# Side-chain changes in a nanobody directed at a Roadblock/LAMTOR2 domain protein

The binder covers a mostly helical surface on a Roadblock/LAMTOR2 domain-containing protein from Streptosporangiaceae. Leucines and a glycine lie among charged and polar side chains, bordered by a strand aspartate and a loop asparagine.

Target sequence: MDLRREIHEEMLLLRGRTNEITGVLTCTVDGMLVSADLAENVDQTAALTSAVLSMSRRMTDLTRIGELEETLISATRGFTAHYAAGPKLVLTVLAVPGANLGLLRIEGRKTAAKIAAIVERE

Starting nanobody (VHH, 116 residues): QVQLVESGGGLVRTGGSLRLSCAASGSTSDIVLWKWYRQAPGLQREWIATITRDGDTYYASSVEGRFTGSRENEETVYLYLNNLEPEDTAVYYCEVTTLDPPSRYWGQGTQVTVSS

This is the structural model for those sequences.
Amino acid sequence: MDLRREIHEEMLLLRGRTNEITGVLTCTVDGMLVSADLAENVDQTAALTSAVLSMSRRMTDLTRIGELEETLISATRGFTAHYAAGPKLVLTVLAVPGANLGLLRIEGRKTAAKIAAIVERE
Amino acid sequence: QVQLVESGGGLVRTGGSLRLSCAASGSTSDIVLWKWYRQAPGLQREWIATITRDGDTYYASSVEGRFTGSRENEETVYLYLNNLEPEDTAVYYCEVTTLDPPSRYWGQGTQVTVSS
Repeated sequence: MDLRREIHEEMLLLRGRTNEITGVLTCTVDGMLVSADLAENVDQTAALTSAVLSMSRRMTDLTRIGELEETLISATRGFTAHYAAGPKLVLTVLAVPGANLGLLRIEGRKTAAKIAAIVERE
Repeated sequence: QVQLVESGGGLVRTGGSLRLSCAASGSTSDIVLWKWYRQAPGLQREWIATITRDGDTYYASSVEGRFTGSRENEETVYLYLNNLEPEDTAVYYCEVTTLDPPSRYWGQGTQVTVSS
């Protein structure tokens, strides 16, 4: 419970740094929900994250560009990004169309690193 | 439950300054974020500032350098509005986000009017 609370706090802080994030979710790489600040489709988003990561890793393996660190899905009404939070967790971020992708990437990776650190302490 | 009251708005001339306050009451120990928004007539609400429980601050580009947020204590934050322009005329709202349970609360707003 304390780990989930600490993870949730980091996710809220990420949303506080910009008005461009519309949802955040942390799950295991296997798609099991850990914590979310997301209006709807929480469990489905967690489950689909696992599929996105699996296919993305297959691409990085095939093209020999190393370990997967992040994904970005760009669509007409927004973005979905995934940032590795250590070997077992992933941070999913939803953002508005026109979001500053450079800032989103920097802040998303920082938050994912903090989440990874929380899990590794215990 | 958290209740919020904004205050400190008023009428000021271009180039003037105001200090807005947001006072929270109720179950305030779990507040993580304080946000300031504003809404001009006929426009959508605009985020302008965030203050975290540790006192870190973040600003929209439209106000950075002119507005300064600070956390006075667990229940009160300020927003200092400097070098005000007519385009800053709006109702200013405070929002808090709590951690446990995760919830968001809004105040009633305080009117800021900047005359030329």

Numbering is sequential along each chain and follows no antibody scheme. Initially, the binder's CDR1 meets target R5, L12, L13 and G16, while CDR2 spans target E9 to R17. CDR3 covers target R5 to L12 and reaches D37, and framework W47 rests against target N19. All structures and binding changes here are computational predictions, not observations.

## D56N

Given D56N, binding is expected to improve over the starting design. Neither side chain at this CDR2 position holds a steady contact with the target, so direct contacts do not explain the benefit of removing the charge. Elsewhere, binder V32 gains packing against target L12. This variant becomes the current lead.

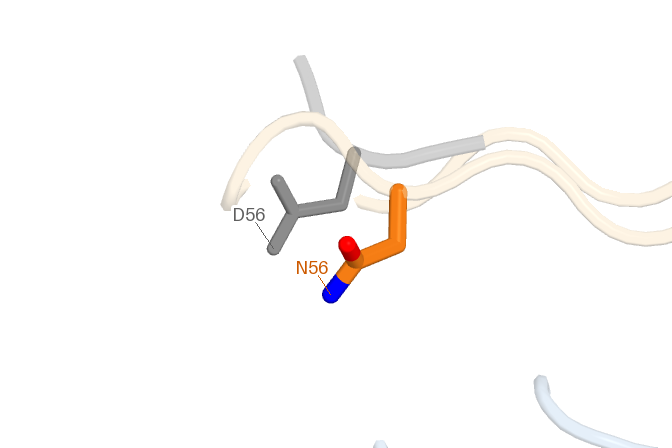
Close-up of D56N, with the old side chain gray and the new one orange; target residues, otherwise blue, are too distant to be drawn. Here and below, any dashes link polar atoms that lie close in one sampled model; the text goes by what most predictions agree on, which may be fewer bonds.

## P102S

With P102S applied, predicted binding is enhanced. The CDR3 proline lies against target H8, and serine keeps that contact while adding a hydrogen bond to the histidine. That bond plausibly accounts for the gain. The current lead now carries D56N and P102S.

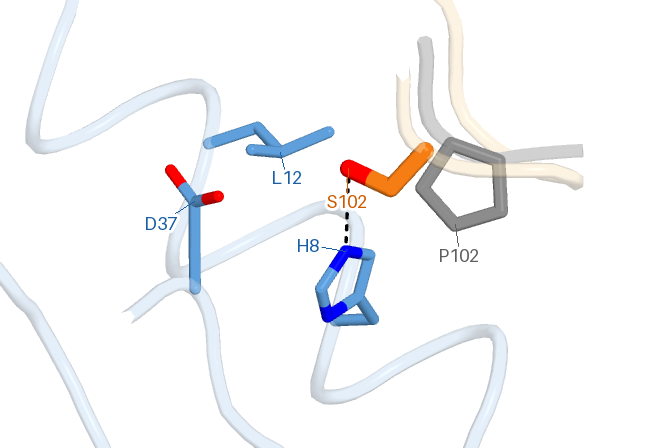
P102S with target H8, L12 and D37.

## K35D

For the K35D variant, modelled binding deteriorates sharply. The CDR1 lysine only grazes target R15 and N19, yet with aspartate the binder cannot be placed reliably on the target. Such light contacts do not explain a loss this large. K35 stays.

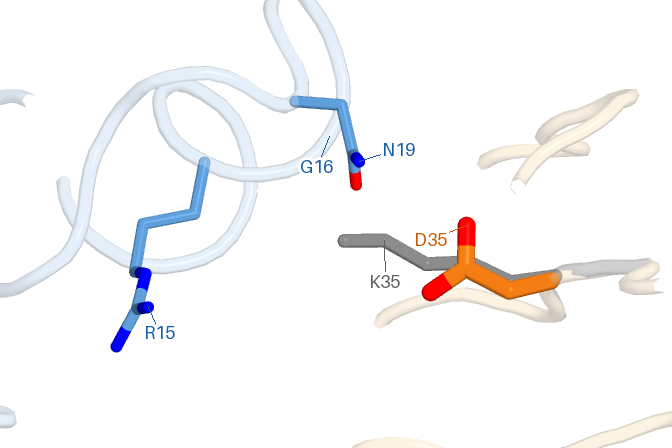
K35D, superimposed on the current lead's pose, with target R15, G16 and N19.

## D54L

D54L amounts to a large predicted loss for binding. The CDR2 aspartate sits against target L13, and although leucine might seem a natural partner for it, the variant yields no dependable binding arrangement. The position may need a polar side chain. The change is dropped.

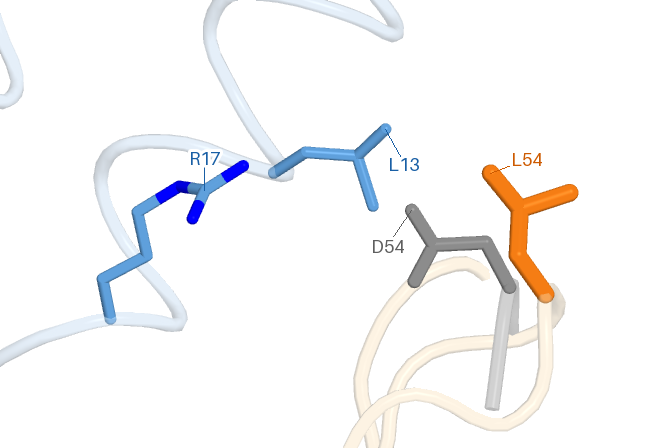
D54L with target L13 and R17.

## S102N

S102N can be regarded as roughly neutral for computed binding. Asparagine preserves serine's packing and hydrogen bond with target H8 and adds a hydrogen bond to target D37. Binder L99 gains contact with target L12, while binder T52 loses target L13. The new contacts bring no evident net benefit, and the current lead keeps serine.

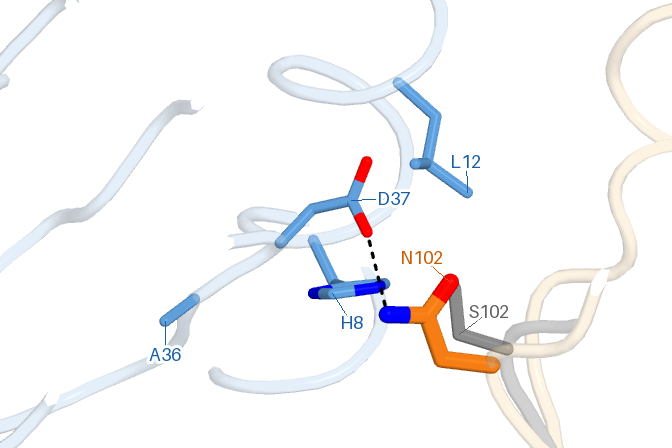
S102N with target H8, L12, A36 and D37.

## S102M

The S102M variant is predicted to bind the target less well. Methionine leans on target L12 and gives up both the hydrogen bond and the packing with target H8. Binder T50 gains a hydrogen bond to the target G16 backbone, but these additions apparently cannot replace the polar link to the histidine. Serine is retained.

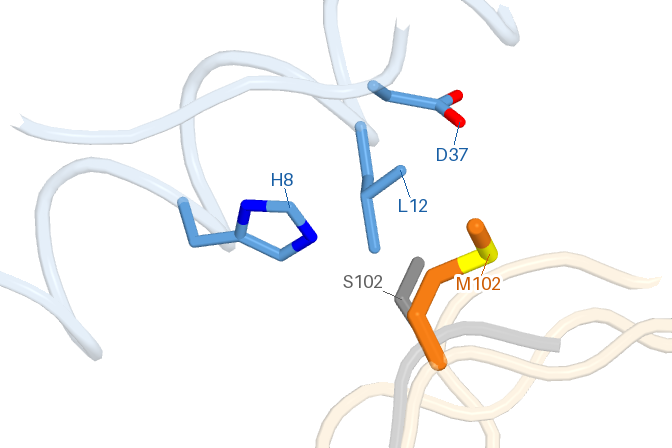
S102M with target H8, L12 and D37.

## T50S

Given T50S, expected binding is essentially unaltered. Both side chains at this CDR2 position lie against target G16, and serine, which lacks threonine's methyl group, also hydrogen-bonds to its backbone. Binder K35 gains a hydrogen bond to the target R15 backbone, binder V32 trades target L13 for E9, and binder L33 loses target L12. The shifts may offset one another, and T50 stays.

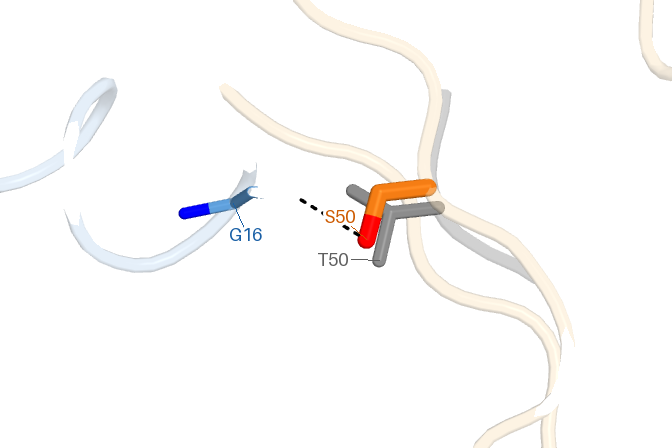
T50S with target G16.

## S102E

With S102E applied, modelled binding is greatly reduced. Glutamate still hydrogen-bonds to target H8, but no longer packs there and instead presses a negative charge against target D37. Repulsion probably outweighs both that bond and a new one from binder T50 to the target G16 backbone. The change is not kept.

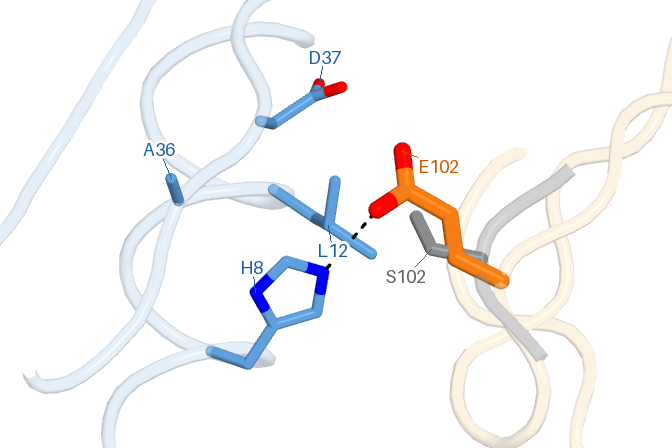
S102E with target H8, L12, A36 and D37.

## L99Y

For the L99Y variant, predicted binding falls steeply. The CDR3 leucine nestles among target R5, H8 and E9, whereas tyrosine touches only R5. The larger, rigid ring seems unable to fit between these helix side chains. Leucine remains.

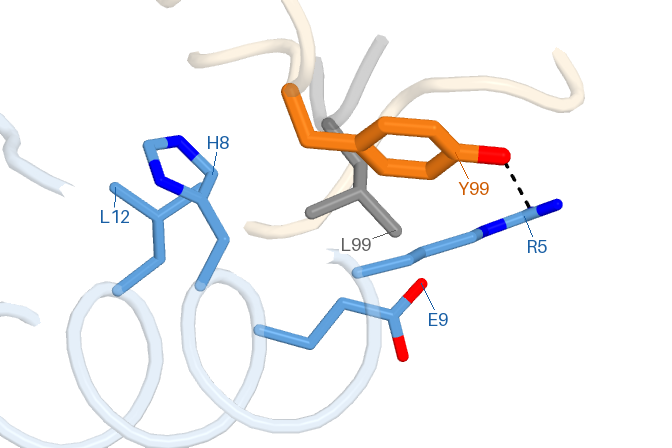
L99Y with target R5, H8, E9 and L12.

## K35E

K35E registers as a major loss for computed binding. Glutamate replaces a lysine that merely brushes target R15 and N19, and no trustworthy complex emerges. Since both acids behave alike, charge reversal or the loss of a structural role for lysine may be responsible, though the contacts establish neither. The current lead is unchanged.

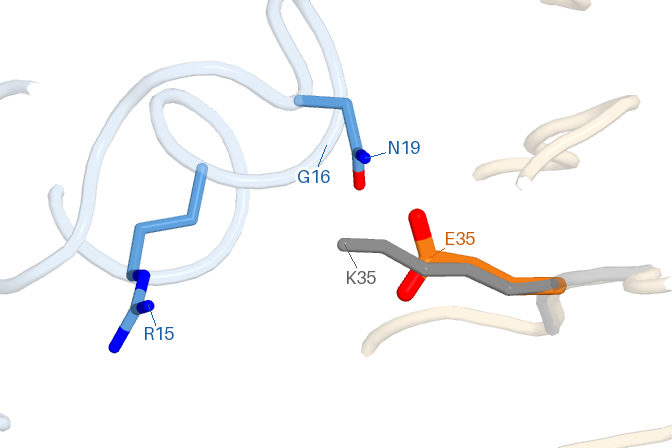
K35E, superimposed on the current lead's pose, with target R15, G16 and N19.

## L99K

L99K is best read as a severe downgrade to predicted binding. Lysine contacts target E9 and forms a salt bridge with it, but loses leucine's packing against target R5 and H8 and brings a positive charge near R5. The ion pair appears to be poor compensation for repulsion and lost nonpolar contact. L99 is kept.

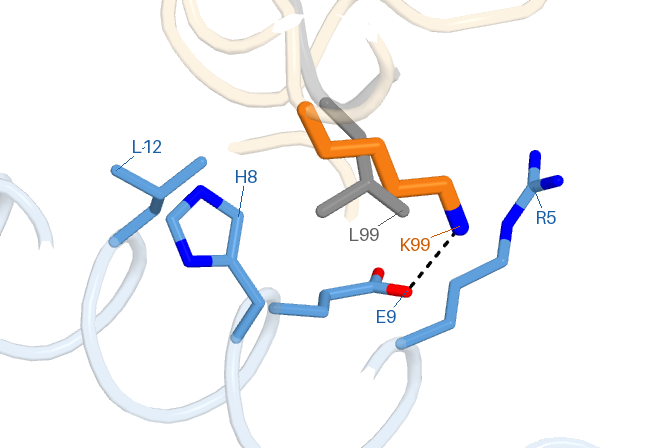
L99K with target R5, H8, E9 and L12.

## V32L

The V32L variant is expected to bind more weakly. In CDR1, leucine keeps valine's contacts with target L12 and L13 and extends to E9, while binder T50 gains a hydrogen bond to the target G16 backbone. However, binder L33 and T97 lose target L12, and binder Y58 loses target G16. The extra bulk may disturb the surrounding packing, and valine stays.

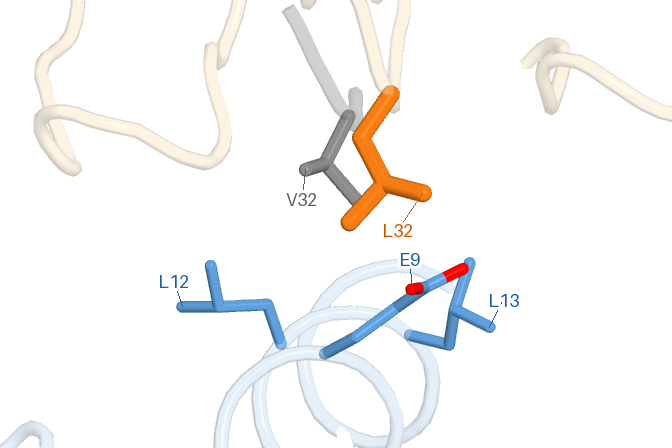
V32L with target E9, L12 and L13.

## R104F

Given R104F, the prediction is diminished binding. The CDR3 arginine forms a salt bridge with target D37 despite lying near the positive target R15, whereas phenylalanine makes no lasting target contact. The bridge seems worth more than relief from that repulsion. R104 is retained.

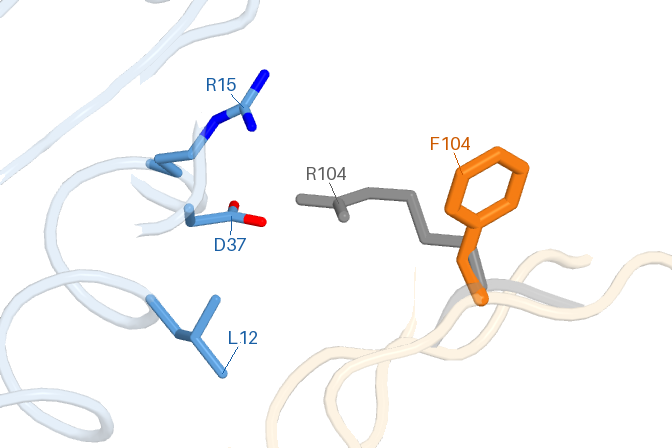
R104F with target L12, R15 and D37.

## D54N

With D54N applied, computed binding is about maintained. Aspartate's packing against target L13 fades to a glancing contact with asparagine, and binder Y37 gains a hydrogen bond to target N19. Taken with D54L, this suggests that polarity matters more here than charge. The current lead keeps D54.

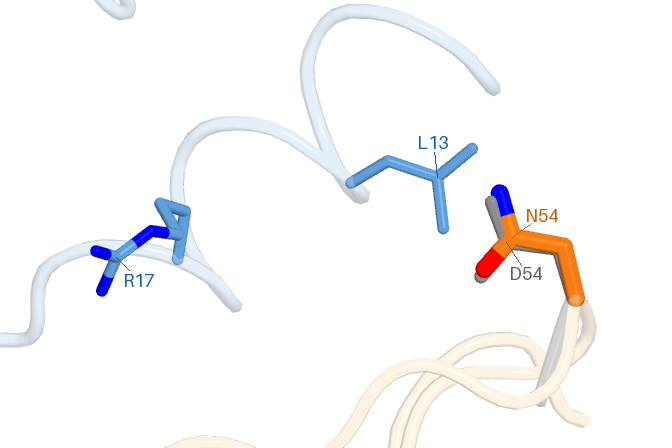
D54N with target L13 and R17.

## Y58V

For the Y58V variant, modelled binding improves. The CDR2 tyrosine covers target G16 and R17, while the smaller valine meets only R17. Binder L33 also loses target G16, and binder T52 loses target L13. These losses do not explain the improvement, although a compact side chain may sit more easily beside the arginine. Y58V joins the current lead.

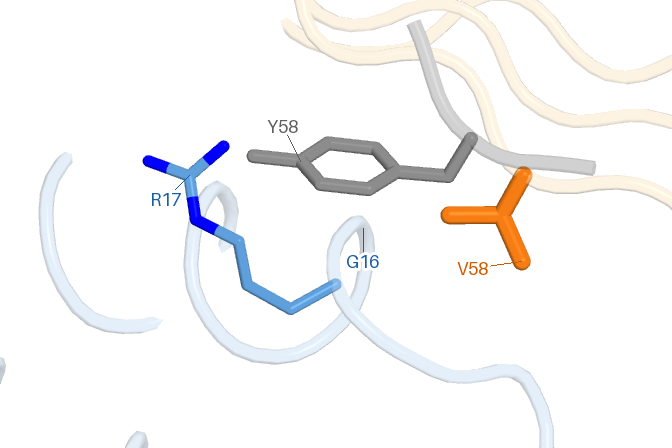
Y58V with target G16 and R17.

## D100Q

D100Q makes little difference to predicted binding. The CDR3 aspartate forms a salt bridge with target R5, which glutamine replaces with a hydrogen bond and packing. A neutral polar partner apparently serves about as well. The change is not carried forward.

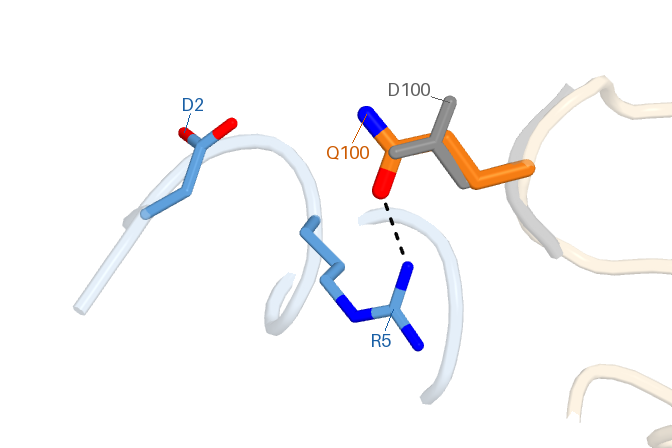
D100Q with target D2 and R5.

## D56N, P102S and Y58V together

The best design overall combines D56N, P102S and Y58V. It is predicted to bind far better than the starting nanobody, and its interface is modelled with confidence. In this complex, binder N56 and V58 both rest against target R17, which also forms a salt bridge with binder D54.

Final sequence: QVQLVESGGGLVRTGGSLRLSCAASGSTSDIVLWKWYRQAPGLQREWIATITRDGNTVYASSVEGRFTGSRENEETVYLYLNNLEPEDTAVYYCEVTTLDPSSRYWGQGTQVTVSS

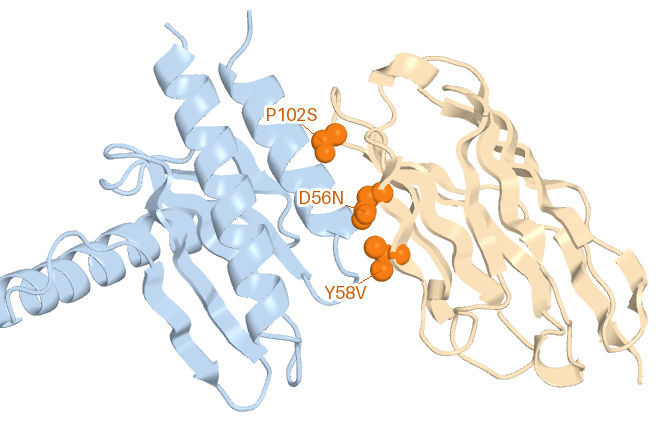
The whole final complex, with the target pale blue, the binder pale orange and the D56N, P102S and Y58V side chains as orange spheres.

## What the predictions favor

The predictions favor modestly sized side chains along the target helix. Binder L99 fits among target R5, H8 and E9, while binder V32, L33 and T97 cover target L12, with V32 also reaching L13. Binder T50 and T52 lie over target G16, and serine is tolerated at position 50. Near target R17, the binder does better with valine than tyrosine at 58, and with asparagine than aspartate at 56.

Polar partners surround this packing. Binder position 102 favors a small, uncharged residue that hydrogen-bonds to target H8, and binder R104 supplies a positive partner for target D37. Binder positions 54 and 100 accept an acid or an amide. Binder D30, R53 and W47 meet target R5, E9 and N19 respectively, but their preferences are untested.

The binder changes to avoid, according to the predictions, are an acid at 35, leucine at 32 or 54, tyrosine or lysine at 99, methionine or glutamate at 102, and phenylalanine at 104. An added contact appears to be worth little when it displaces existing packing or brings like charges together.